The target was the divalent-cation tolerance protein CutA from an unclassified Polynucleobacter.

Target sequence: MSKICLLITTFPSAEEAQVFGKLVVGNHLAACIQIQAPCTSIYQWEGVLETTQEYPVHIKTASSNKEALKKFIREHHSYEVPEIVCIDVDDVDTTYAEWVVNQTNKENKK

Starting nanobody, numbered sequentially along the chain: QVQLQESGGGLVQAGGSLRLSCAASGSIFSNAITGWYRQAPGKQREFVAISDSQYALYAGSVKGRFTISRDNAKNTVYLQMNSLEPEDTAVYYCNVFQDNDSYWGQGTQVTVSA

Modelled complex:
């Protein structure tokens, strides 16, 4: 049904987000990674109320790559419990969706 | 299908160096993402390093001390570990991610004595 999905995760620094983005885009796991402005995260961790700065990232990929990308993030992220949130895209400009699919299509790799 | 086997672990004194090797039985693609992870007794497996042909990312605790590399002709991934500390004691696992699949080795023990 959905052609593309949006995956959201976070990193502790812009440098780490940039290297991660280059790995996933360069290996056709994703078409685009958009590193956001830093945010303040407030949460409970091991009984302590934490306040930290993080860099959210928005990752666009083909729906067929969703599980591979989630698996990659789970296995390779520097956090013990990384944020991995997927949103299936119900409505998207056709030309943009085609671009995302083409950027992540294994048949286009050389 | 890729099968991975780590070697090069052992006992070393703090401040020493080791080089871990990860030999693959199948082809590692030129665009594969390769990595190293470790698991200390009673702890979860943690990220150490990942790379492709252009970029590398390291856990903060090892940055500047460890270097990931690969030799495509030998179908082998390496982790050079310098300035080892007792906290680096763990079983080290090699990972190769290619063609949307993840392959793991059996692990090699590294023990760093004070």
């Amino acid at each position: 049904m959905s052609k593309i999905c949006l995956l959201i995760t976070t990193f502790p620094s812009a440098e780490e987000a940039q290297v991660f983005g280059k790995l996933v885009v360069g290996n056709h796991l994703a078409a685009c990674i958009q590193i956001q402005a830093p945010c303040t995260s407030i949460y409970q961790w091991e009984g302590v109320l934490e306040t930290t700065q993080e860099y959210p990232v928005h990752i666009k990929t083909a729906s067929s790559n969703k599980e591979a990308l989630k698996k990659f993030i789970r296995e390779h992220h520097s956090y013990e419990v990384p944020e991995i949130v997927c949103i299936d895209v119900d409505d998207v400009d056709t030309t943009y969706a085609e671009w995302v699919v083409n950027q992540t299509n294994k048949e286009n790799k050389k | 299908q890729v099968q991975l086997q780590e070697s090069g672990g052992g006992l070393v004194q703090a401040g020493g160096s080791l080089r871990l090797s990860c030999a693959a039985s199948g082809s590692i693609f030129s665009n594969a993402i390769t990595g190293w992870y470790r698991q200390a007794p009673g702890k979860q497996r943690e990220f150490v390093a990942i790379s492709d042909s252009q970029y590398a990312l390291y856990a903060g605790s090892v940055k500047g001390r460890f270097t990931i590399s690969r030799d495509n002709a030998k179908n082998t991934v390496y982790l050079q570990m310098n300035s080892l500390e007792p906290e680096d004691t763990a079983v080290y696992y090699c990972n190769v991610f290619q063609d949307n699949d993840s392959y793991w080795g059996q692990g090699t023990q590294v023990t760093v004595s004070a």

All structures and binding outcomes here were computed, and none was checked by experiment.

## Candidate 1

For the nanobody edits tyrosine 55 to lysine, leucine 57 to asparagine and phenylalanine 97 to tyrosine, predicted binding was lower than for the starting design, the first incumbent. In CDR2, Tyr55 had rested against target Lys22, and Leu57 against Glu16 and Val19. In CDR3, Phe97 had met target Leu29 and Phe72. No reliable complex emerged, but added polarity may have suited these partly hydrophobic patches poorly.

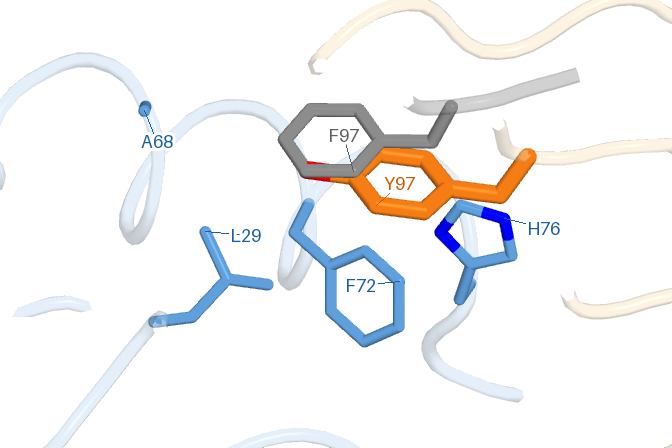
Phenylalanine 97 to tyrosine, with the old side chain gray, the new one orange, and target Leu29, Ala68, Phe72 and His76 blue. Each close-up shows one of several predicted models, with close polar atoms joined by dashes; only those that persist from model to model count as bonds in the text.

## Candidate 2

With isoleucine 33 to leucine, tyrosine 55 to phenylalanine and leucine 57 to glycine, modelled binding deteriorated. Ile33 in CDR1 had touched target Asn27 and Phe72. The variant could not be placed with confidence, though losing the side chain that covered target Val19 was one plausible cost.

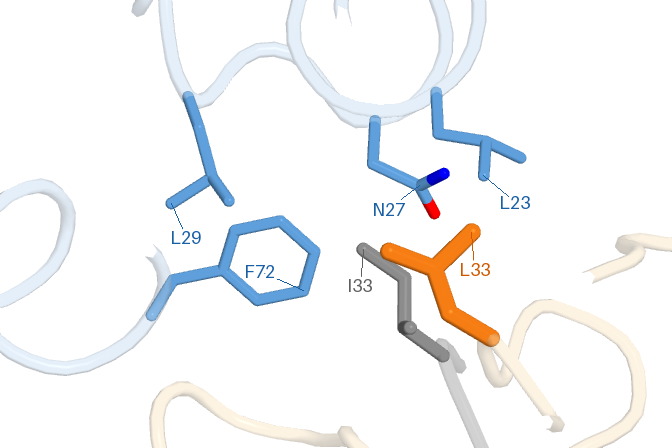
Isoleucine 33 to leucine, beside target Leu23, Asn27, Leu29 and Phe72.

## Candidate 3

Isoleucine 50 to leucine, tyrosine 55 to arginine and phenylalanine 97 to methionine gave a binder predicted to be severely impaired. Its position was uncertain. The edits reshaped the CDR2 contact with target Leu23, removed the ring at target Leu29 and Phe72, and risked repelling target Lys22.

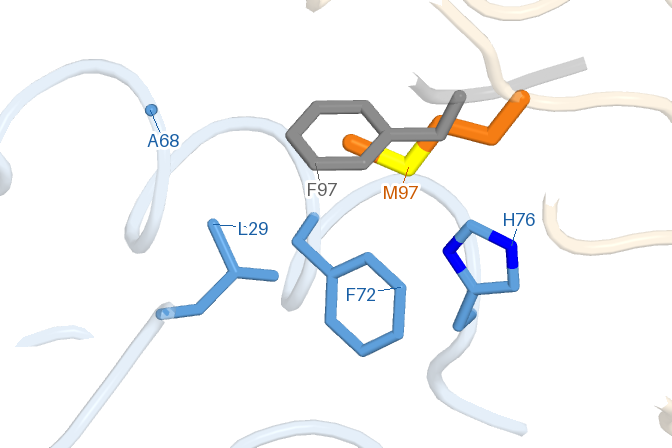
Phenylalanine 97 to methionine, with target Leu29, Ala68, Phe72 and His76.

## Candidate 4

The phenylalanine 29 to tyrosine variant was about equal to the incumbent in predicted binding. This CDR1 position, previously without a stable partner, reached target Lys110, while framework Gln44 lost its hydrogen bond to target Glu80.

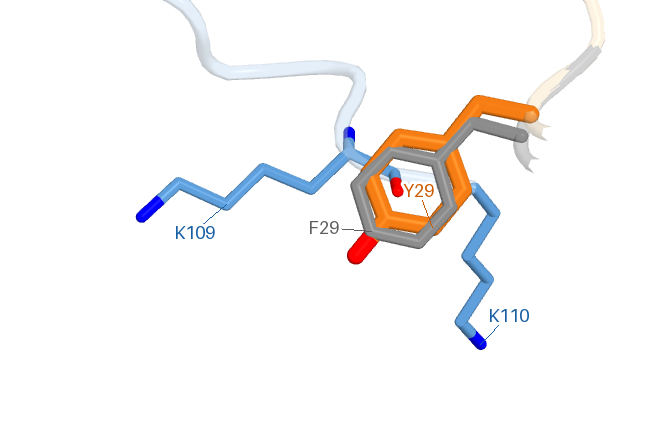
Phenylalanine 29 to tyrosine, near target Lys109 and Lys110.

## Candidate 5

Alanine 32 to leucine left the modelled hold on the target about as it was. The CDR1 alanine had only grazed target Asn27, and the larger leucine found no lasting contact.

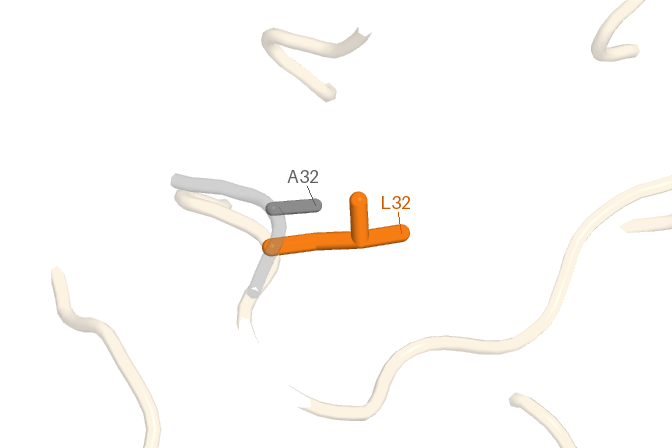
Alanine 32 to leucine, with no target residue close enough to draw.

## Candidate 6

For aspartate 52 to serine, alanine 56 to methionine and serine 102 to leucine, predicted binding was far lower, with no dependable placement. Asp52 in CDR2 had touched target Leu23 and hydrogen-bonded to Asn27, while Ala56 had brushed target Val19. Ser102 in CDR3 had hydrogen-bonded to target Glu75, which a leucine side chain cannot do.

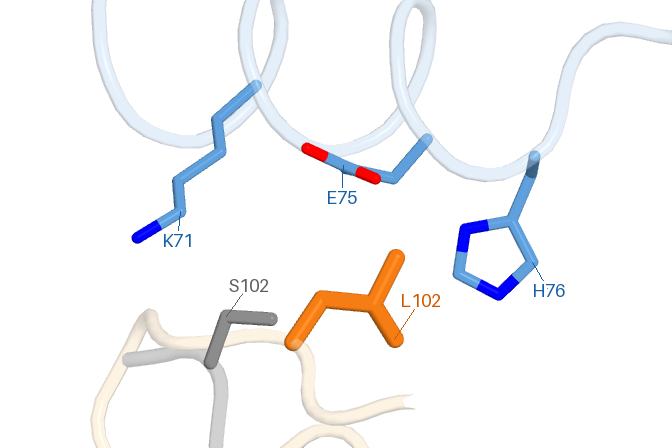
Serine 102 to leucine, with target Lys71, Glu75 and His76.

## Candidate 7

With tyrosine 55 to asparagine, leucine 57 to isoleucine and serine 102 to leucine, computed binding deteriorated and the nanobody shifted. Position 55 moved from target Lys22 to Glu15, Ile57 added target Phe20, and Leu102 lost the bond to target Glu75. Binder Asp52 gained a salt bridge to target Lys22, but binder Ile33 left target Asn27 and Phe72. The new contacts apparently did not compensate.

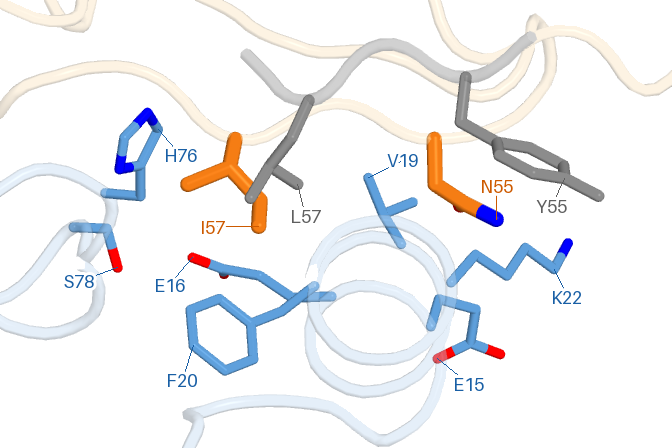
Leucine 57 to isoleucine and tyrosine 55 to asparagine, with target Glu15, Glu16, Val19, Phe20 and Lys22.

## Candidate 8

Alanine 56 to glycine gave a binder predicted to be roughly equivalent. Both residues only skimmed target Val19, suggesting that the methyl group contributed little.

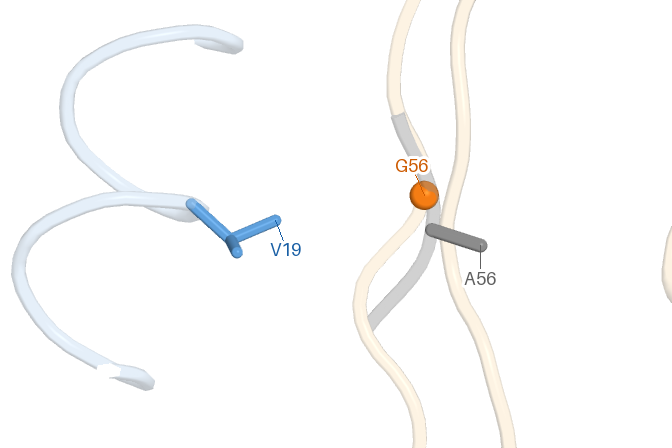
Alanine 56 to glycine, beside target Val19.

## Candidate 9

The asparagine 31 to phenylalanine variant was predicted to bind more strongly and became the incumbent. The CDR1 asparagine had made only glancing contact with target Asn27 and Lys109. Phe31 hydrogen-bonded through its backbone to target Asn27 and lay against Asn27, His28, Lys106, Lys109 and Lys110, whose long lysine stems can accommodate a ring. Binder Ile50 also reached target Phe72, and binder Asn100 bonded to target Lys106.

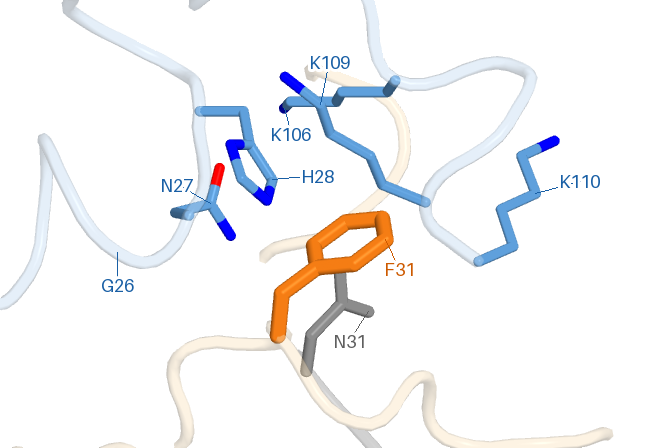
Asparagine 31 to phenylalanine, among target Asn27, His28, Lys106, Lys109 and Lys110.

## Candidate 10

Phenylalanine 31 to arginine, alanine 56 to arginine and phenylalanine 97 to leucine left the predicted hold far looser. No trustworthy complex was obtained. Positive charge beside the target's lysines and loss of the ring at target Leu29 and Phe72 were both possible causes.

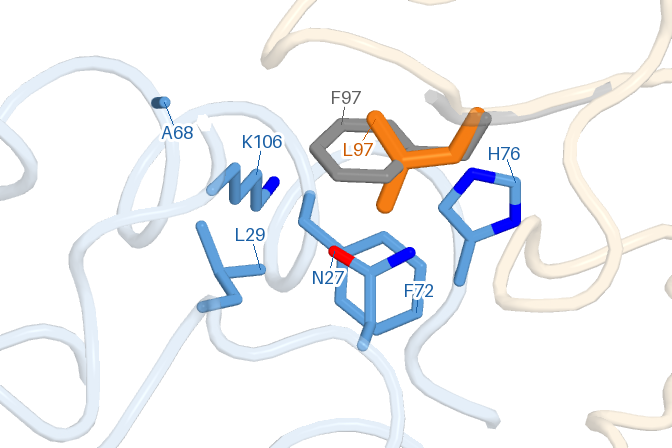
Phenylalanine 97 to leucine, overlaid on the earlier pose, with target Asn27, Leu29, Phe72 and His76.

## Candidate 11

For tyrosine 55 to phenylalanine alone, predicted binding was lower. The ring still met target Lys22, but binder Phe31 lost its packing against target Asn27 and Lys106. The hydroxyl seemed to matter, although the local contacts did not show why.

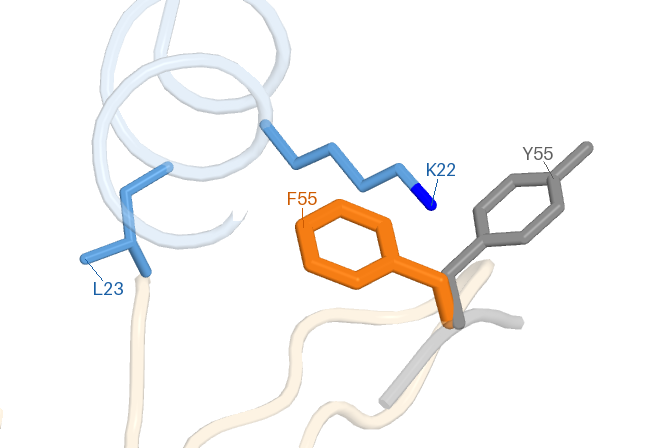
Tyrosine 55 to phenylalanine, with the old binder overlaid on the new pose, near target Lys22 and Leu23.

## Candidate 12

With aspartate 101 to tyrosine, modelled binding deteriorated sharply. Neither residue at this CDR3 position held a steady target contact, so the effect was probably indirect. Binder Phe31 stopped packing against target Asn27 and His28, and framework Tyr37 lost its hydrogen bond to target His76.

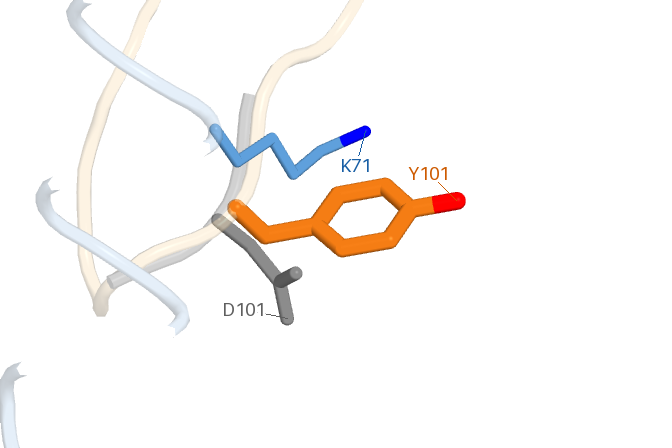
Aspartate 101 to tyrosine, near target Lys71.

## Candidate 13

Phenylalanine 29 to tyrosine, phenylalanine 31 back to asparagine and serine 51 to glycine gave a binder predicted to be improved, and it became the incumbent. Position 29 moved from target Lys110 to Lys109. Asn31 gave up the ring's broad contact but added a hydrogen bond to the backbone of target Asn27, and binder Ser30 bonded to the backbone of target Lys110.

Only Gly51 separated this sequence from candidate 4, which pointed to the glycine helping in this setting. Like the serine, it hardly touched target Leu23, so it may have acted through the shape of CDR2.

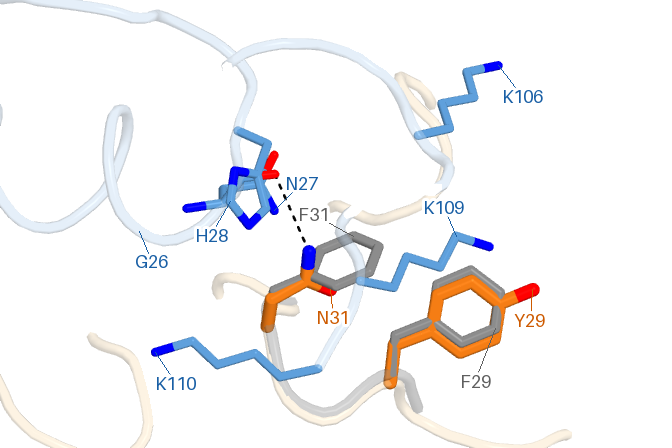
Phenylalanine 31 to asparagine and phenylalanine 29 to tyrosine, with target Asn27, His28, Lys109 and Lys110.

## Candidate 14

The variant with aspartate 52 to asparagine, leucine 57 to threonine and phenylalanine 97 to tryptophan was a stronger predicted binder and replaced the incumbent. Asn52 stayed against target Leu23. Thr57 kept target Val19 and traded packing against Glu16 for a hydrogen bond to Glu15, a good match for a side chain with both methyl and hydroxyl groups. The larger Trp97 left target Asn27, kept Leu29 and Phe72, and extended to Ala68 and Lys71. Binder Ser30 switched its bonding to the backbone of target Lys109. No single edit could be credited.

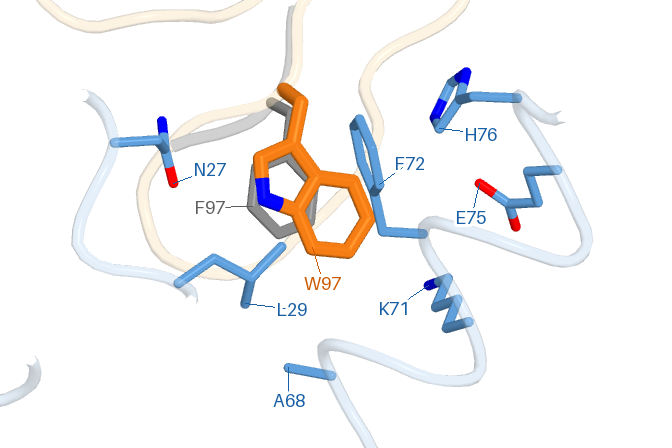
Phenylalanine 97 to tryptophan, with target Asn27, Leu29, Ala68, Lys71 and Phe72.

## Candidate 15

Reverting glycine 51 to serine, threonine 57 to leucine and tryptophan 97 to phenylalanine loosened the predicted hold. Position 51 remained marginal to the interface. The bond to target Glu15 from position 57 disappeared, as did the ring's reach to target Ala68 and Lys71 and the bonds from binder Ser30 to target Lys109. Keeping Asn52 was not enough to preserve the gain.

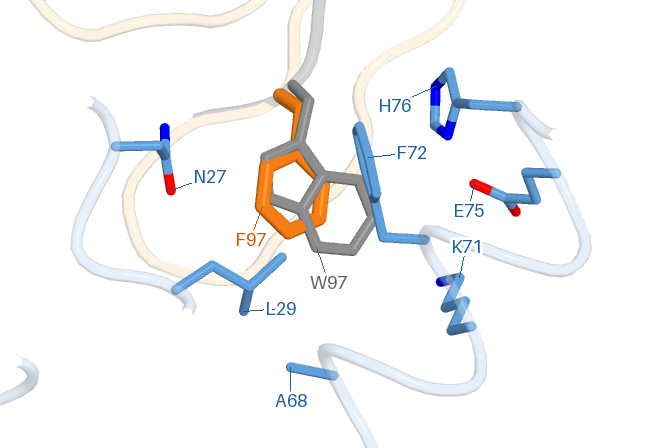
Tryptophan 97 to phenylalanine, with target Asn27, Leu29, Ala68, Lys71 and Phe72.

## Candidate 16

For tyrosine 29 to glutamate, threonine 57 to tyrosine and tryptophan 97 to arginine, predicted binding was lower and the nanobody moved. Glu29 lost the tyrosine's contacts with target Asn108 and Lys110. Tyr57 bonded to target Glu16 instead of Glu15 and reached Phe20. Arg97 bonded to target Asn27 but abandoned the Leu29 and Phe72 patch, a loss of hydrophobic contact that the new polar ones may not have offset.

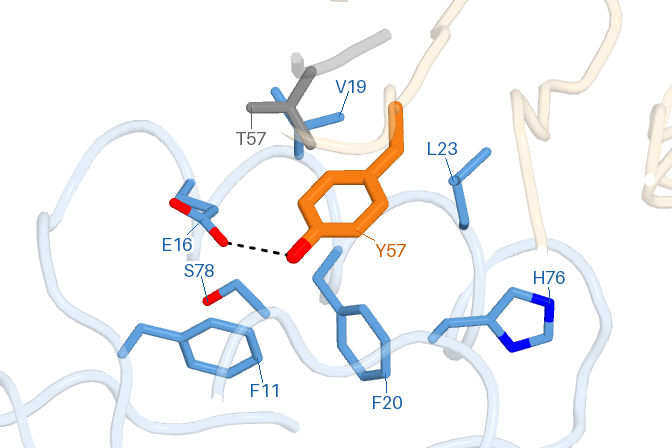
Threonine 57 to tyrosine, with target Glu16, Val19, Phe20 and Leu23.

## Candidate 17

With aspartate 101 to glutamate, modelled binding persisted about unchanged, and the incumbent stayed. Asp101 had by then formed a salt bridge with target Lys71, which the longer glutamate did not maintain. Hydrogen bonds gained from binder Asn95 to target His76 and binder Asp99 to target Asn108 may have compensated.

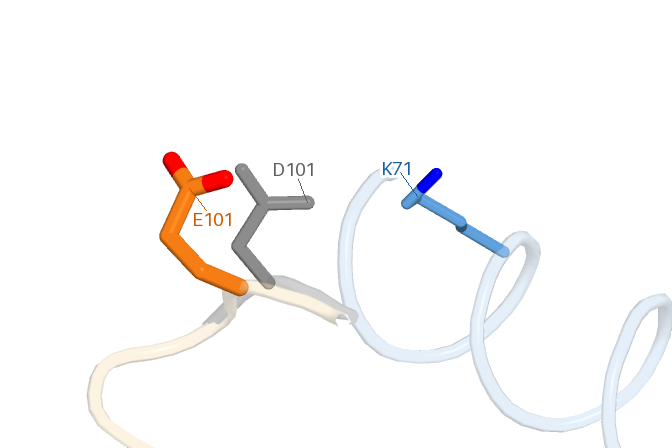
Aspartate 101 to glutamate, near target Lys71.

## What the predictions favored

Candidate 14 was the best design, with a confidently modelled interface and far stronger predicted binding than the start. It carried phenylalanine 29 to tyrosine, serine 51 to glycine, aspartate 52 to asparagine, leucine 57 to threonine and phenylalanine 97 to tryptophan.

Final sequence: QVQLQESGGGLVQAGGSLRLSCAASGSIYSNAITGWYRQAPGKQREFVAIGNSQYATYAGSVKGRFTISRDNAKNTVYLQMNSLEPEDTAVYYCNVWQDNDSYWGQGTQVTVSA

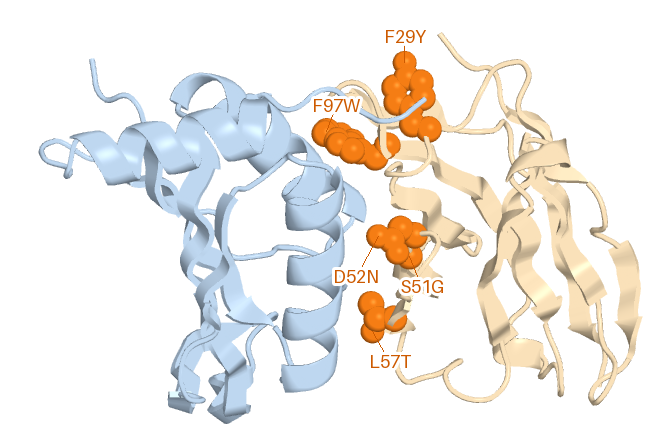
The final complex, with the target pale blue, the binder pale orange and the changed side chains as orange spheres.

The predictions favored hydrophobic cover for the target's helical face: a large aromatic at binder position 97 over target Leu29 and Phe72, with binder Ile33 and Ile50 against target Leu23 and Phe72. Around this core, the best CDR2 combined Gly51 and Asn52 with Tyr55 against target Lys22 and a small hydroxyl-bearing residue at 57 between target Glu15 and Val19.

In CDR1, binder Tyr29, Ser30 and Asn31 engaged target Asn27 and the tail from Asn108 to Lys110, and a ring at 31 offered an alternative. Binder Tyr37 and Ser102 supplied hydrogen bonds to target His76, Ser102 also reached target Glu75, and framework Lys63 paired with target Glu15.

The predictions argued against removing the Tyr55 hydroxyl or replacing the acid at 101 with tyrosine. Non-aromatic residues at 97, leucine at 102 and added positive charge near the target's lysines also looked best avoided, though these were tried only alongside other edits.